The chemical problem at this site is how to cover a row of greasy and aromatic side chains while also satisfying exposed strand backbone, nearby charges and a histidine in a proline-rich loop. The target is a DUF3888 domain-containing protein from Bacillales, possibly just one domain of it, and the binder is a nanobody. All structures and outcomes here come from a structural model and are plausible predictions, not measurements.

Target: MKKIIIFVLTTLLFSQPVHATESKTECDLMKRAFIEAMLDKIGNAVRINGTNRLWYRGVEEILDVSRPDPRKLTHFNVTIRVQTFAGPHNPPYALETMTIKLPEGEVINYNIKWLKP

Starting nanobody: QVQLVESGGGLVQAGGSLRLSCAASGNINSINYVGWYRQTPGSQRELVATIAGFATSSAGNTNYVDSVKGRFTISGDNAKNTVYLQMSSLKPEDTAVYYCNLENFYLGRGYVESYWGQGTQVTVSS

The two are predicted to dock like this:
Amino acid sequence: MKKIIIFVLTTLLFSQPVHATESKTECDLMKRAFIEAMLDKIGNAVRINGTNRLWYRGVEEILDVSRPDPRKLTHFNVTIRVQTFAGPHNPPYALETMTIKLPEGEVINYNIKWLKP
Amino acid sequence: QVQLVESGGGLVQAGGSLRLSCAASGNINSINYVGWYRQTPGSQRELVATIAGFATSSAGNTNYVDSVKGRFTISGDNAKNTVYLQMSSLKPEDTAVYYCNLENFYLGRGYVESYWGQGTQVTVSS
């Protein structure tokens, strides 16, 4: 007799709090994985379009993900913010926000917000 | 991944001395910078002193905030992966939680990873 694995998955779909927790954790991992795949594009944006300063890995923020043309399922605008600094342990810090077109990789918007020491 | 453990905090009278330690473990890059920060309730963490890696302190590899120059000395011990903050001529204004931070530099990639310890309390009584 074959085991029905599908019934186990169906039972889990009716478990409200457990599914919400698992979705949030998986979403956080997907965001981190996306940022890791984007590190070279982020670095190039800071170097070419921004301050050309070092930035902190691990605290990047994805502020927005959109499709500028809803008919193109493979094209996205992604807005990412990083914190940059002057040198080792050295302010002034800045928040550098970039909008990158995907898959092309073009930076289409860049903003620098300097933080007071 | 890097872990930092601060120790050596405590209660001391004004004019006294204290030595803080920051023991580091994990994947530490050859190019790294360690800093001591301090924080009082309701304020942001402020930098106190920095050293390039775990080397013996020198004018070329250390920096200090003006309020601690001549009173505090940051130094390192490569063999123990430990950084020290020797604090002398302590003032009540030096009362804070002291935090160690290590910045791992990835110069070819253009980014830095930052790691914090749990903090150690320093209290200077008058």

Numbering is sequential along each chain, not an antibody scheme. The binder's CDR3 runs along the target strand holding Leu54, Trp55 and Tyr56, while CDR1, CDR2, CDR3 and framework residues gather around target His89.

## Mutant 1: N101E+L107T

In CDR3, Asn101 rests against target His89 and Leu107 against target Leu54. Replacing both is predicted to impair binding severely, and the starting design remains the running best. The model cannot place the mutant reliably. A new charge beside binder Glu103 or the loss of hydrophobic cover could be responsible.

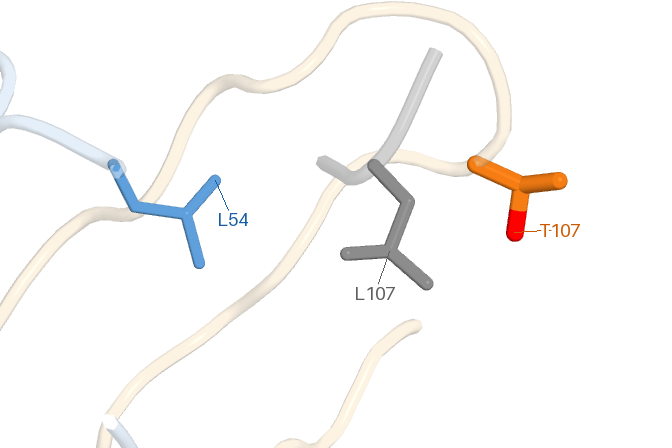
L107T near target Leu54, overlaid on the earlier pose, with the old side chain gray, the new one orange and the target blue. Dashes in these pictures mark polar contacts in a single prediction; only those that persist from model to model count as bonds in the text.

## Mutant 2: G110E+Y111K

Gly110 in CDR3 pairs its backbone with that of target Trp55, and Tyr111 lies against target Leu39, Trp55 and Arg57. This mutant is far inferior by the score. No convincing pose emerges. Lysine may suffer from having no ring and facing an arginine, though the glutamate could also disturb the backbone pairing.

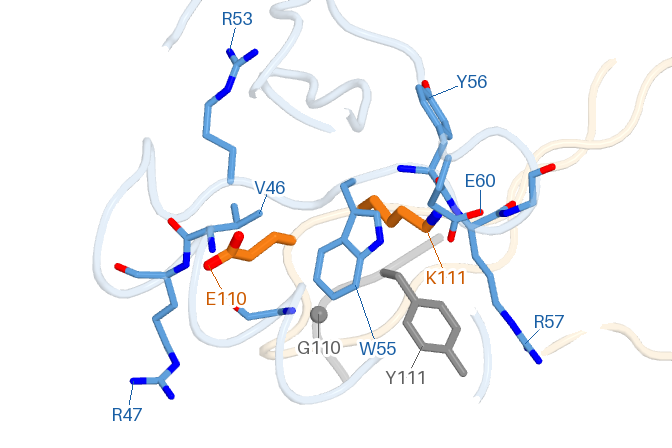
G110E+Y111K overlaid on the earlier pose, near target Arg53, Trp55, Tyr56 and Arg57.

## Mutant 3: E113D+S114G

Further along CDR3, Glu113 touches target Arg57 and Ser114 touches target Tyr56. Shortening both is expected to hurt badly. The binder's placement becomes uncertain. Glycine may loosen the strand as well as remove a contact, but this pair alone cannot assign blame.

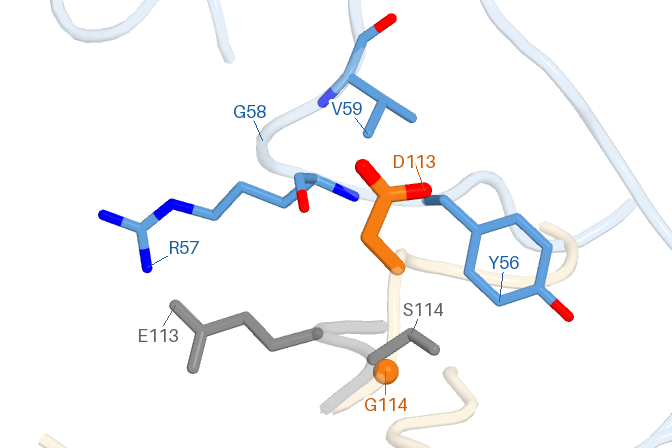
E113D+S114G overlaid on the earlier pose, beside target Tyr56 and Arg57.

## Mutant 4: V34Q+E103H

Val34 in CDR1 only grazes target His89, whereas Glu103 in CDR3 hydrogen-bonds to target Tyr56 and the His89 backbone. Predicted binding is greatly diminished, again without a dependable pose. Histidine probably cannot reproduce the carboxylate's bonds, and glutamine may unsettle CDR1.

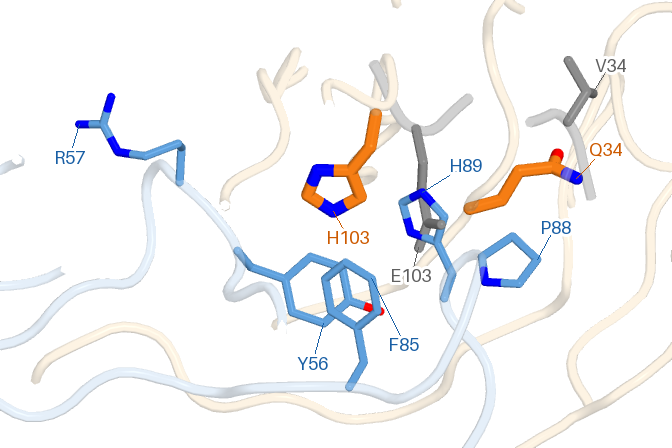
V34Q+E103H with target Tyr56, Phe85, Pro88 and His89.

## Mutant 5: Y111W

Binder Tyr111 covers target Leu39, Trp55 and Arg57. Tryptophan here is predicted to improve binding, and the mutant becomes the running best. It meets the same neighbors, so the broader ring presumably suits a surface made of leucine, indole and the flat face of arginine.

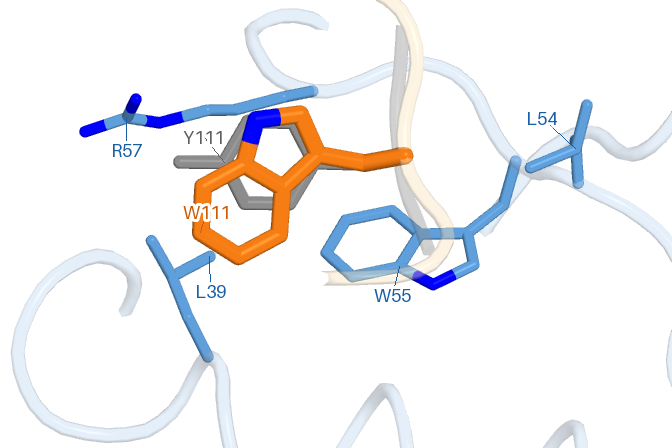
Y111W among target Leu39, Leu54, Trp55 and Arg57.

## Mutant 6: W111Y+E113D

Binder Trp111 sits against target Leu39, Trp55 and Arg57, and in this model Glu113 forms a salt bridge with Arg57. The pair is superior by the score and is carried forward.

Asp113 keeps the salt bridge, and the restored Tyr111 adds a hydrogen bond to Arg57. The shorter acid may hold the arginine where tyrosine can reach it. Only E113D now separates the running best from the start, so aspartate appears useful alongside tyrosine, which shifts suspicion in mutant 3 toward S114G.

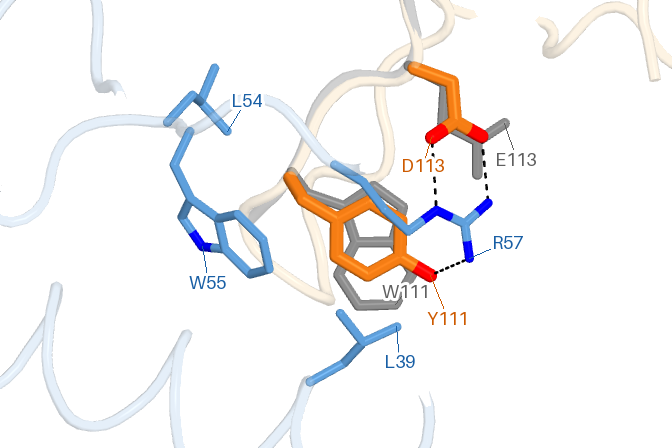
W111Y+E113D with target Leu39, Trp55 and Arg57.

## Mutant 7: V34L+E103M

Binder Val34 brushes target His89, and Glu103 bonds to target Tyr56 and the His89 backbone. These replacements are expected to hurt, so neither is kept.

Leu34 makes no lasting contact, and Met103 leans on target Phe85, Pro88 and His89 without the glutamate's bonds. Binder Asn101 and Ser114 gain hydrogen bonds to His89, while Tyr33, Gly35 and Tyr37 lose theirs. The histidine seems to settle into a less favorable arrangement.

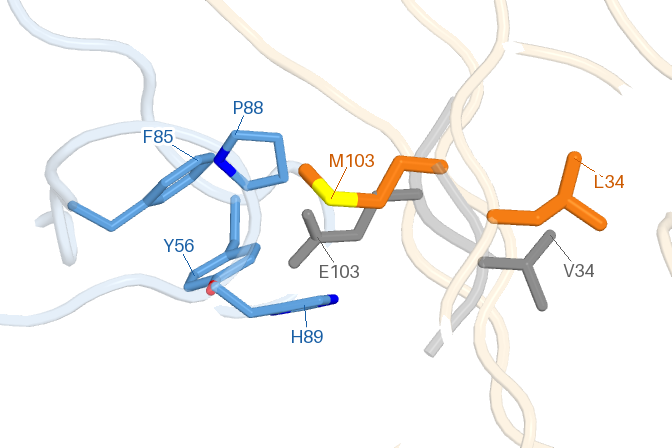
V34L+E103M beside target Tyr56, Phe85, Pro88 and His89.

## Mutant 8: D113F

Binder Asp113 is salt-bridged to target Arg57. Phenylalanine leaves predicted binding about unchanged, and the running best stands. The ring lies against the arginine, while the salt bridge and Tyr111's hydrogen bond disappear. Aromatic contact with the cation may compensate, so a negative charge does not seem essential.

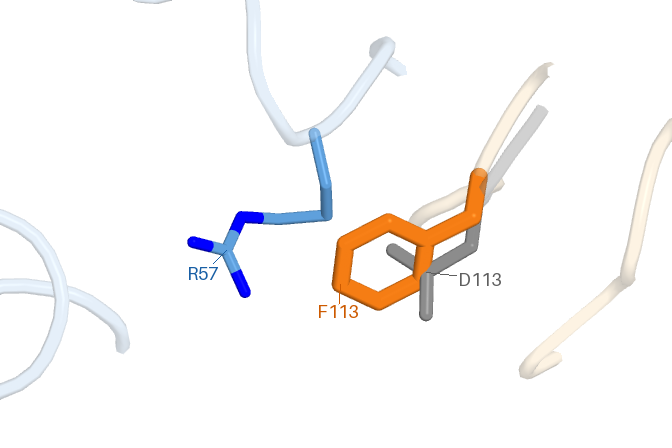
D113F next to target Arg57.

## Mutant 9: D113H

This replacement removes the same salt bridge from binder Asp113 to target Arg57. By the score, the mutant is inferior. Histidine also touches the arginine, and Tyr111's bond is again lost. The contacts do not distinguish it from phenylalanine, but a smaller, more polar ring may compensate less well.

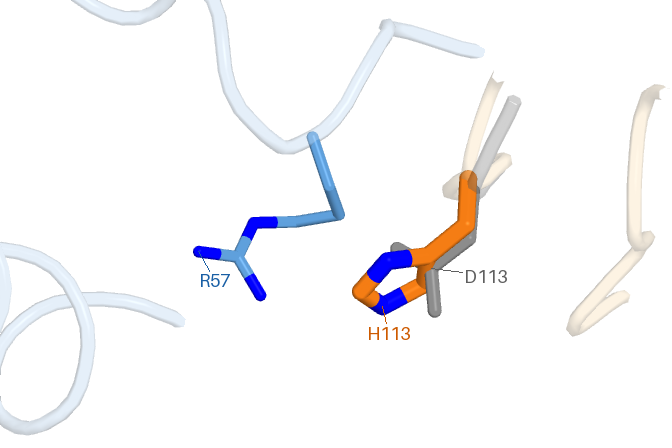
D113H next to target Arg57.

## Mutant 10: F105Y

Phe105 in CDR3 nestles among target Leu54, Phe85 and Pro88. Tyrosine is expected neither to help nor to hurt appreciably, and phenylalanine stays. The ring keeps the same partners, and its hydroxyl finds no bond to the target.

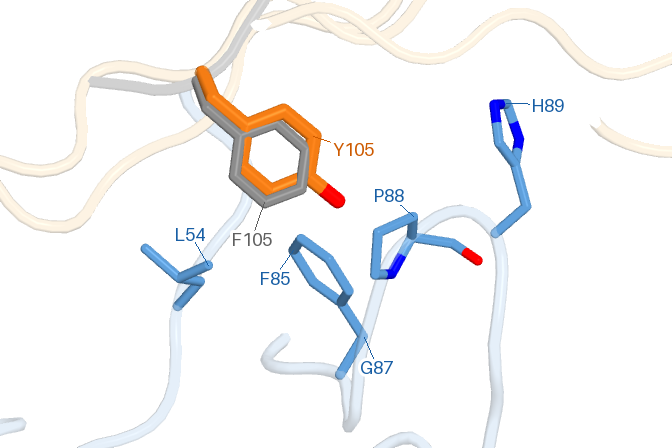
F105Y with target Leu54, Phe85, Pro88 and His89.

## Mutant 11: S57A+D113E

The binder's Ser57, in CDR2, has no persistent target contact, while Asp113 pairs with the target's Arg57. The combination is predicted to diminish binding sharply.

Ala57 stays clear of the target. Glu113 touches the arginine without a salt bridge, and Tyr111's hydrogen bond goes. That fits a preference for the shorter acid, although an indirect effect of alanine on CDR2 is possible.

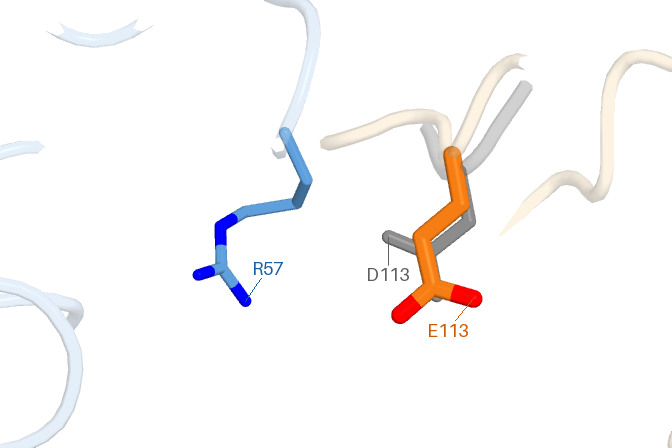
D113E beside target Arg57.

## Mutant 12: E103L

Binder Glu103 hydrogen-bonds to target Tyr56 and the His89 backbone. Leucine is predicted to impair binding and is dropped.

It touches target Pro88 and His89 but can make neither bond. Binder Tyr33 and Gly35 lose their backbone bonds to His89, and Phe105 leaves target Phe85. New bonds from binder Asn101 to His89 and Tyr106 to target Arg57 apparently fall short. This single replacement suggests that the glutamate helps organize its surroundings.

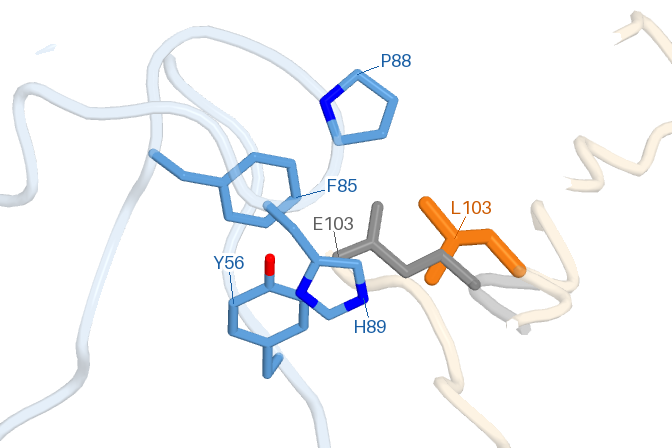
E103L with target Tyr56, Phe85, Pro88 and His89.

## Mutant 13: Y106T+G110S

In CDR3, Tyr106 makes only glancing contact with target Arg57, and Gly110 bonds to target Trp55 through its backbone. Together the replacements are predicted to boost binding greatly, giving a new running best.

Ser110 preserves the backbone pairing and bonds to Trp55 with its side chain, while Thr106 has no steady contact. The gain comes even though binder Phe105 leaves target Phe85, Leu107 leaves target Leu54, and Tyr111 loses its bond to Arg57. Serine may secure the strand, or threonine may favor the loop's bound shape; neither is tested alone.

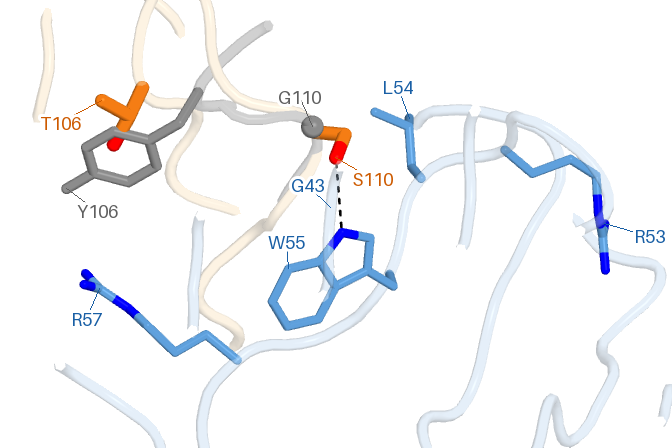
Y106T+G110S near target Arg53, Leu54, Trp55 and Arg57.

## Mutant 14: Y33L+F105Y

Tyr33 in CDR1 rests on target Pro88 and bonds through its backbone to His89, while binder Phe105 touches target Leu54 and Pro88. The result is far inferior by the score.

Both new residues retain those contacts. Binder Val112 gains contact with target Tyr56 and Glu103 packs less against it, which hardly explains the drop. Since F105Y is neutral in an earlier background, losing the ring at 33 is the likelier cause.

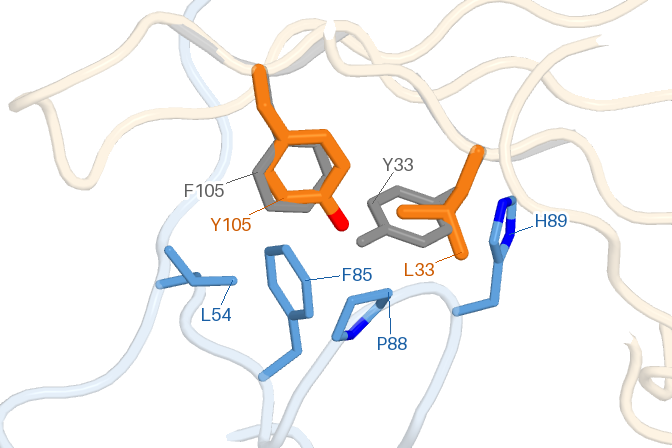
Y33L+F105Y with target Leu54, Phe85, Pro88 and His89.

## Mutant 15: G35S

The backbone of Gly35 in CDR1 hydrogen-bonds to target His89. Adding a serine side chain is expected to hurt. The serine touches the histidine and bonds to it, but the backbone bond is lost, suggesting that even a small side chain crowds this pocket.

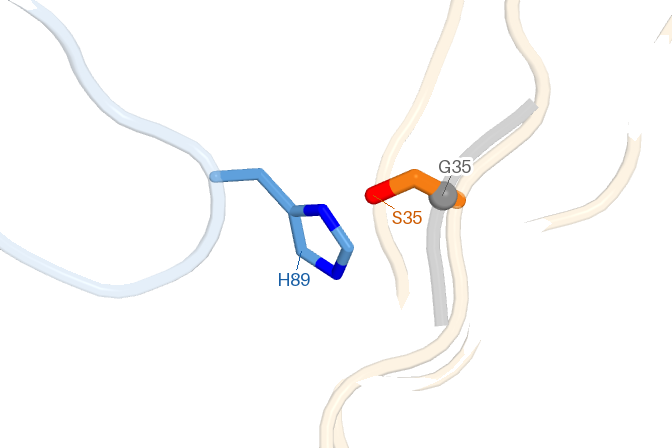
G35S against target His89.

## Mutant 16: T50L+Y111R

Thr50 in CDR2 borders target His89, and binder Tyr111 covers target Leu39, Trp55 and Arg57. A large loss of binding is predicted, and the model finds no trustworthy pose. Leucine could crowd the histidine, while arginine, like lysine earlier, puts a positive charge near Arg57.

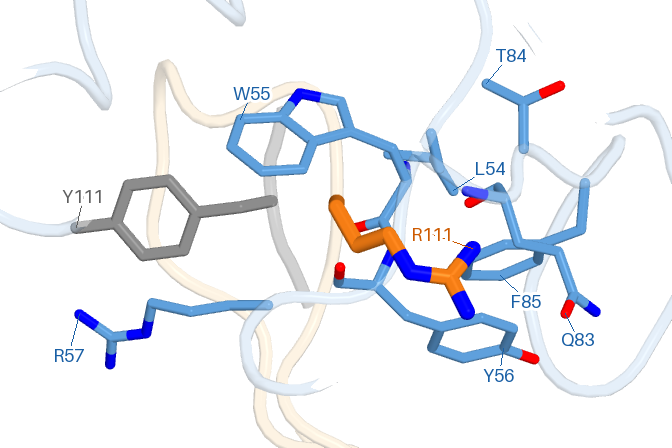
Y111R overlaid on the earlier pose, near target Leu54, Trp55, Tyr56 and Arg57.

## Mutant 17: E103L

In the current running best, Glu103 contacts target Tyr56, Phe85, Pro88 and His89, still bonding to Tyr56 and the His89 backbone. This time leucine is expected to hurt severely. It stays against Tyr56, Pro88 and His89, and binder Asp113 gains packing with target Arg57, but the glutamate's hydrogen bonds are gone. Nonpolar contact seems a poor substitute for them in both backgrounds.

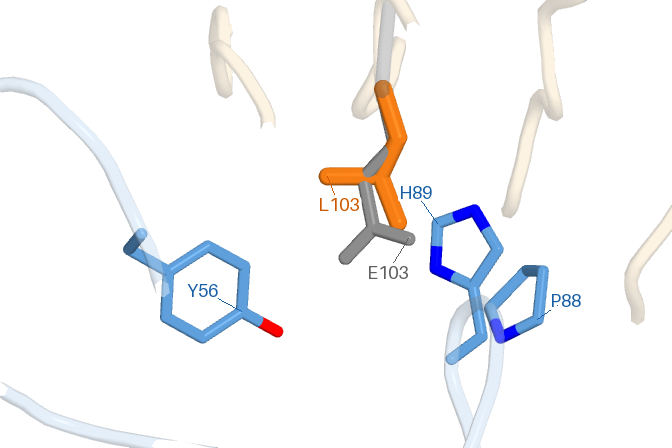
E103L with target Tyr56, Pro88 and His89, the old binder overlaid on the new pose.

## What this target wants

The overall best is mutant 13, which carries Y106T+G110S+E113D relative to the start. It is far superior to the start by the score, and its interface is modelled with confidence.

Final nanobody: QVQLVESGGGLVQAGGSLRLSCAASGNINSINYVGWYRQTPGSQRELVATIAGFATSSAGNTNYVDSVKGRFTISGDNAKNTVYLQMSSLKPEDTAVYYCNLENFTLGRSYVDSYWGQGTQVTVSS

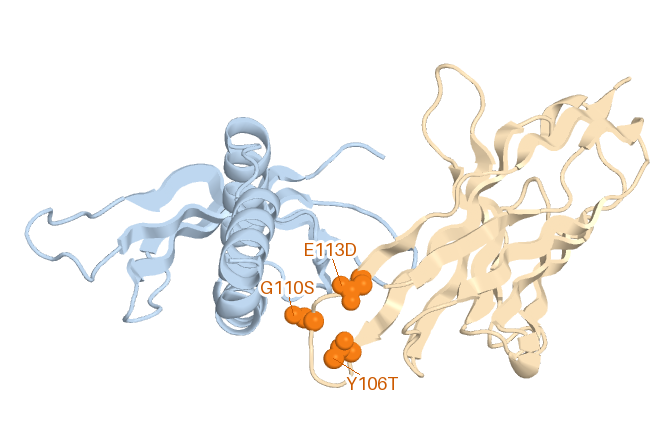
The whole final complex, with the target pale blue, the binder pale orange and side chains that differ from the start as orange spheres.

The predictions favor a snug pocket for target His89, formed by binder Tyr33, Gly35, Tyr37, Leu47, Thr50, Asn101 and Glu103. The clearest preferences are glutamate at 103, linking target Tyr56 to the His89 backbone, and glycine at 35. Aromatic rings appear suitable at 33 and 105, beside target Pro88.

Along the target strand, they favor backbone pairing through binder Ser110 and Val112, with the serine supported only in combination with Thr106. Position 111 suits an aromatic ring over target Leu39, Trp55 and Arg57. At 113, aspartate is favored opposite Arg57, with phenylalanine about equal. Binder Ser114 is probably worth keeping against Tyr56, and Arg109 forms a salt bridge with target Asp40, though it is never varied.

The predictions argue against nonpolar side chains at 103, added bulk at 35 and histidine at 113. On the weaker evidence of paired replacements, they also disfavor positive charge at 111, leucine at 33 and glycine at 114.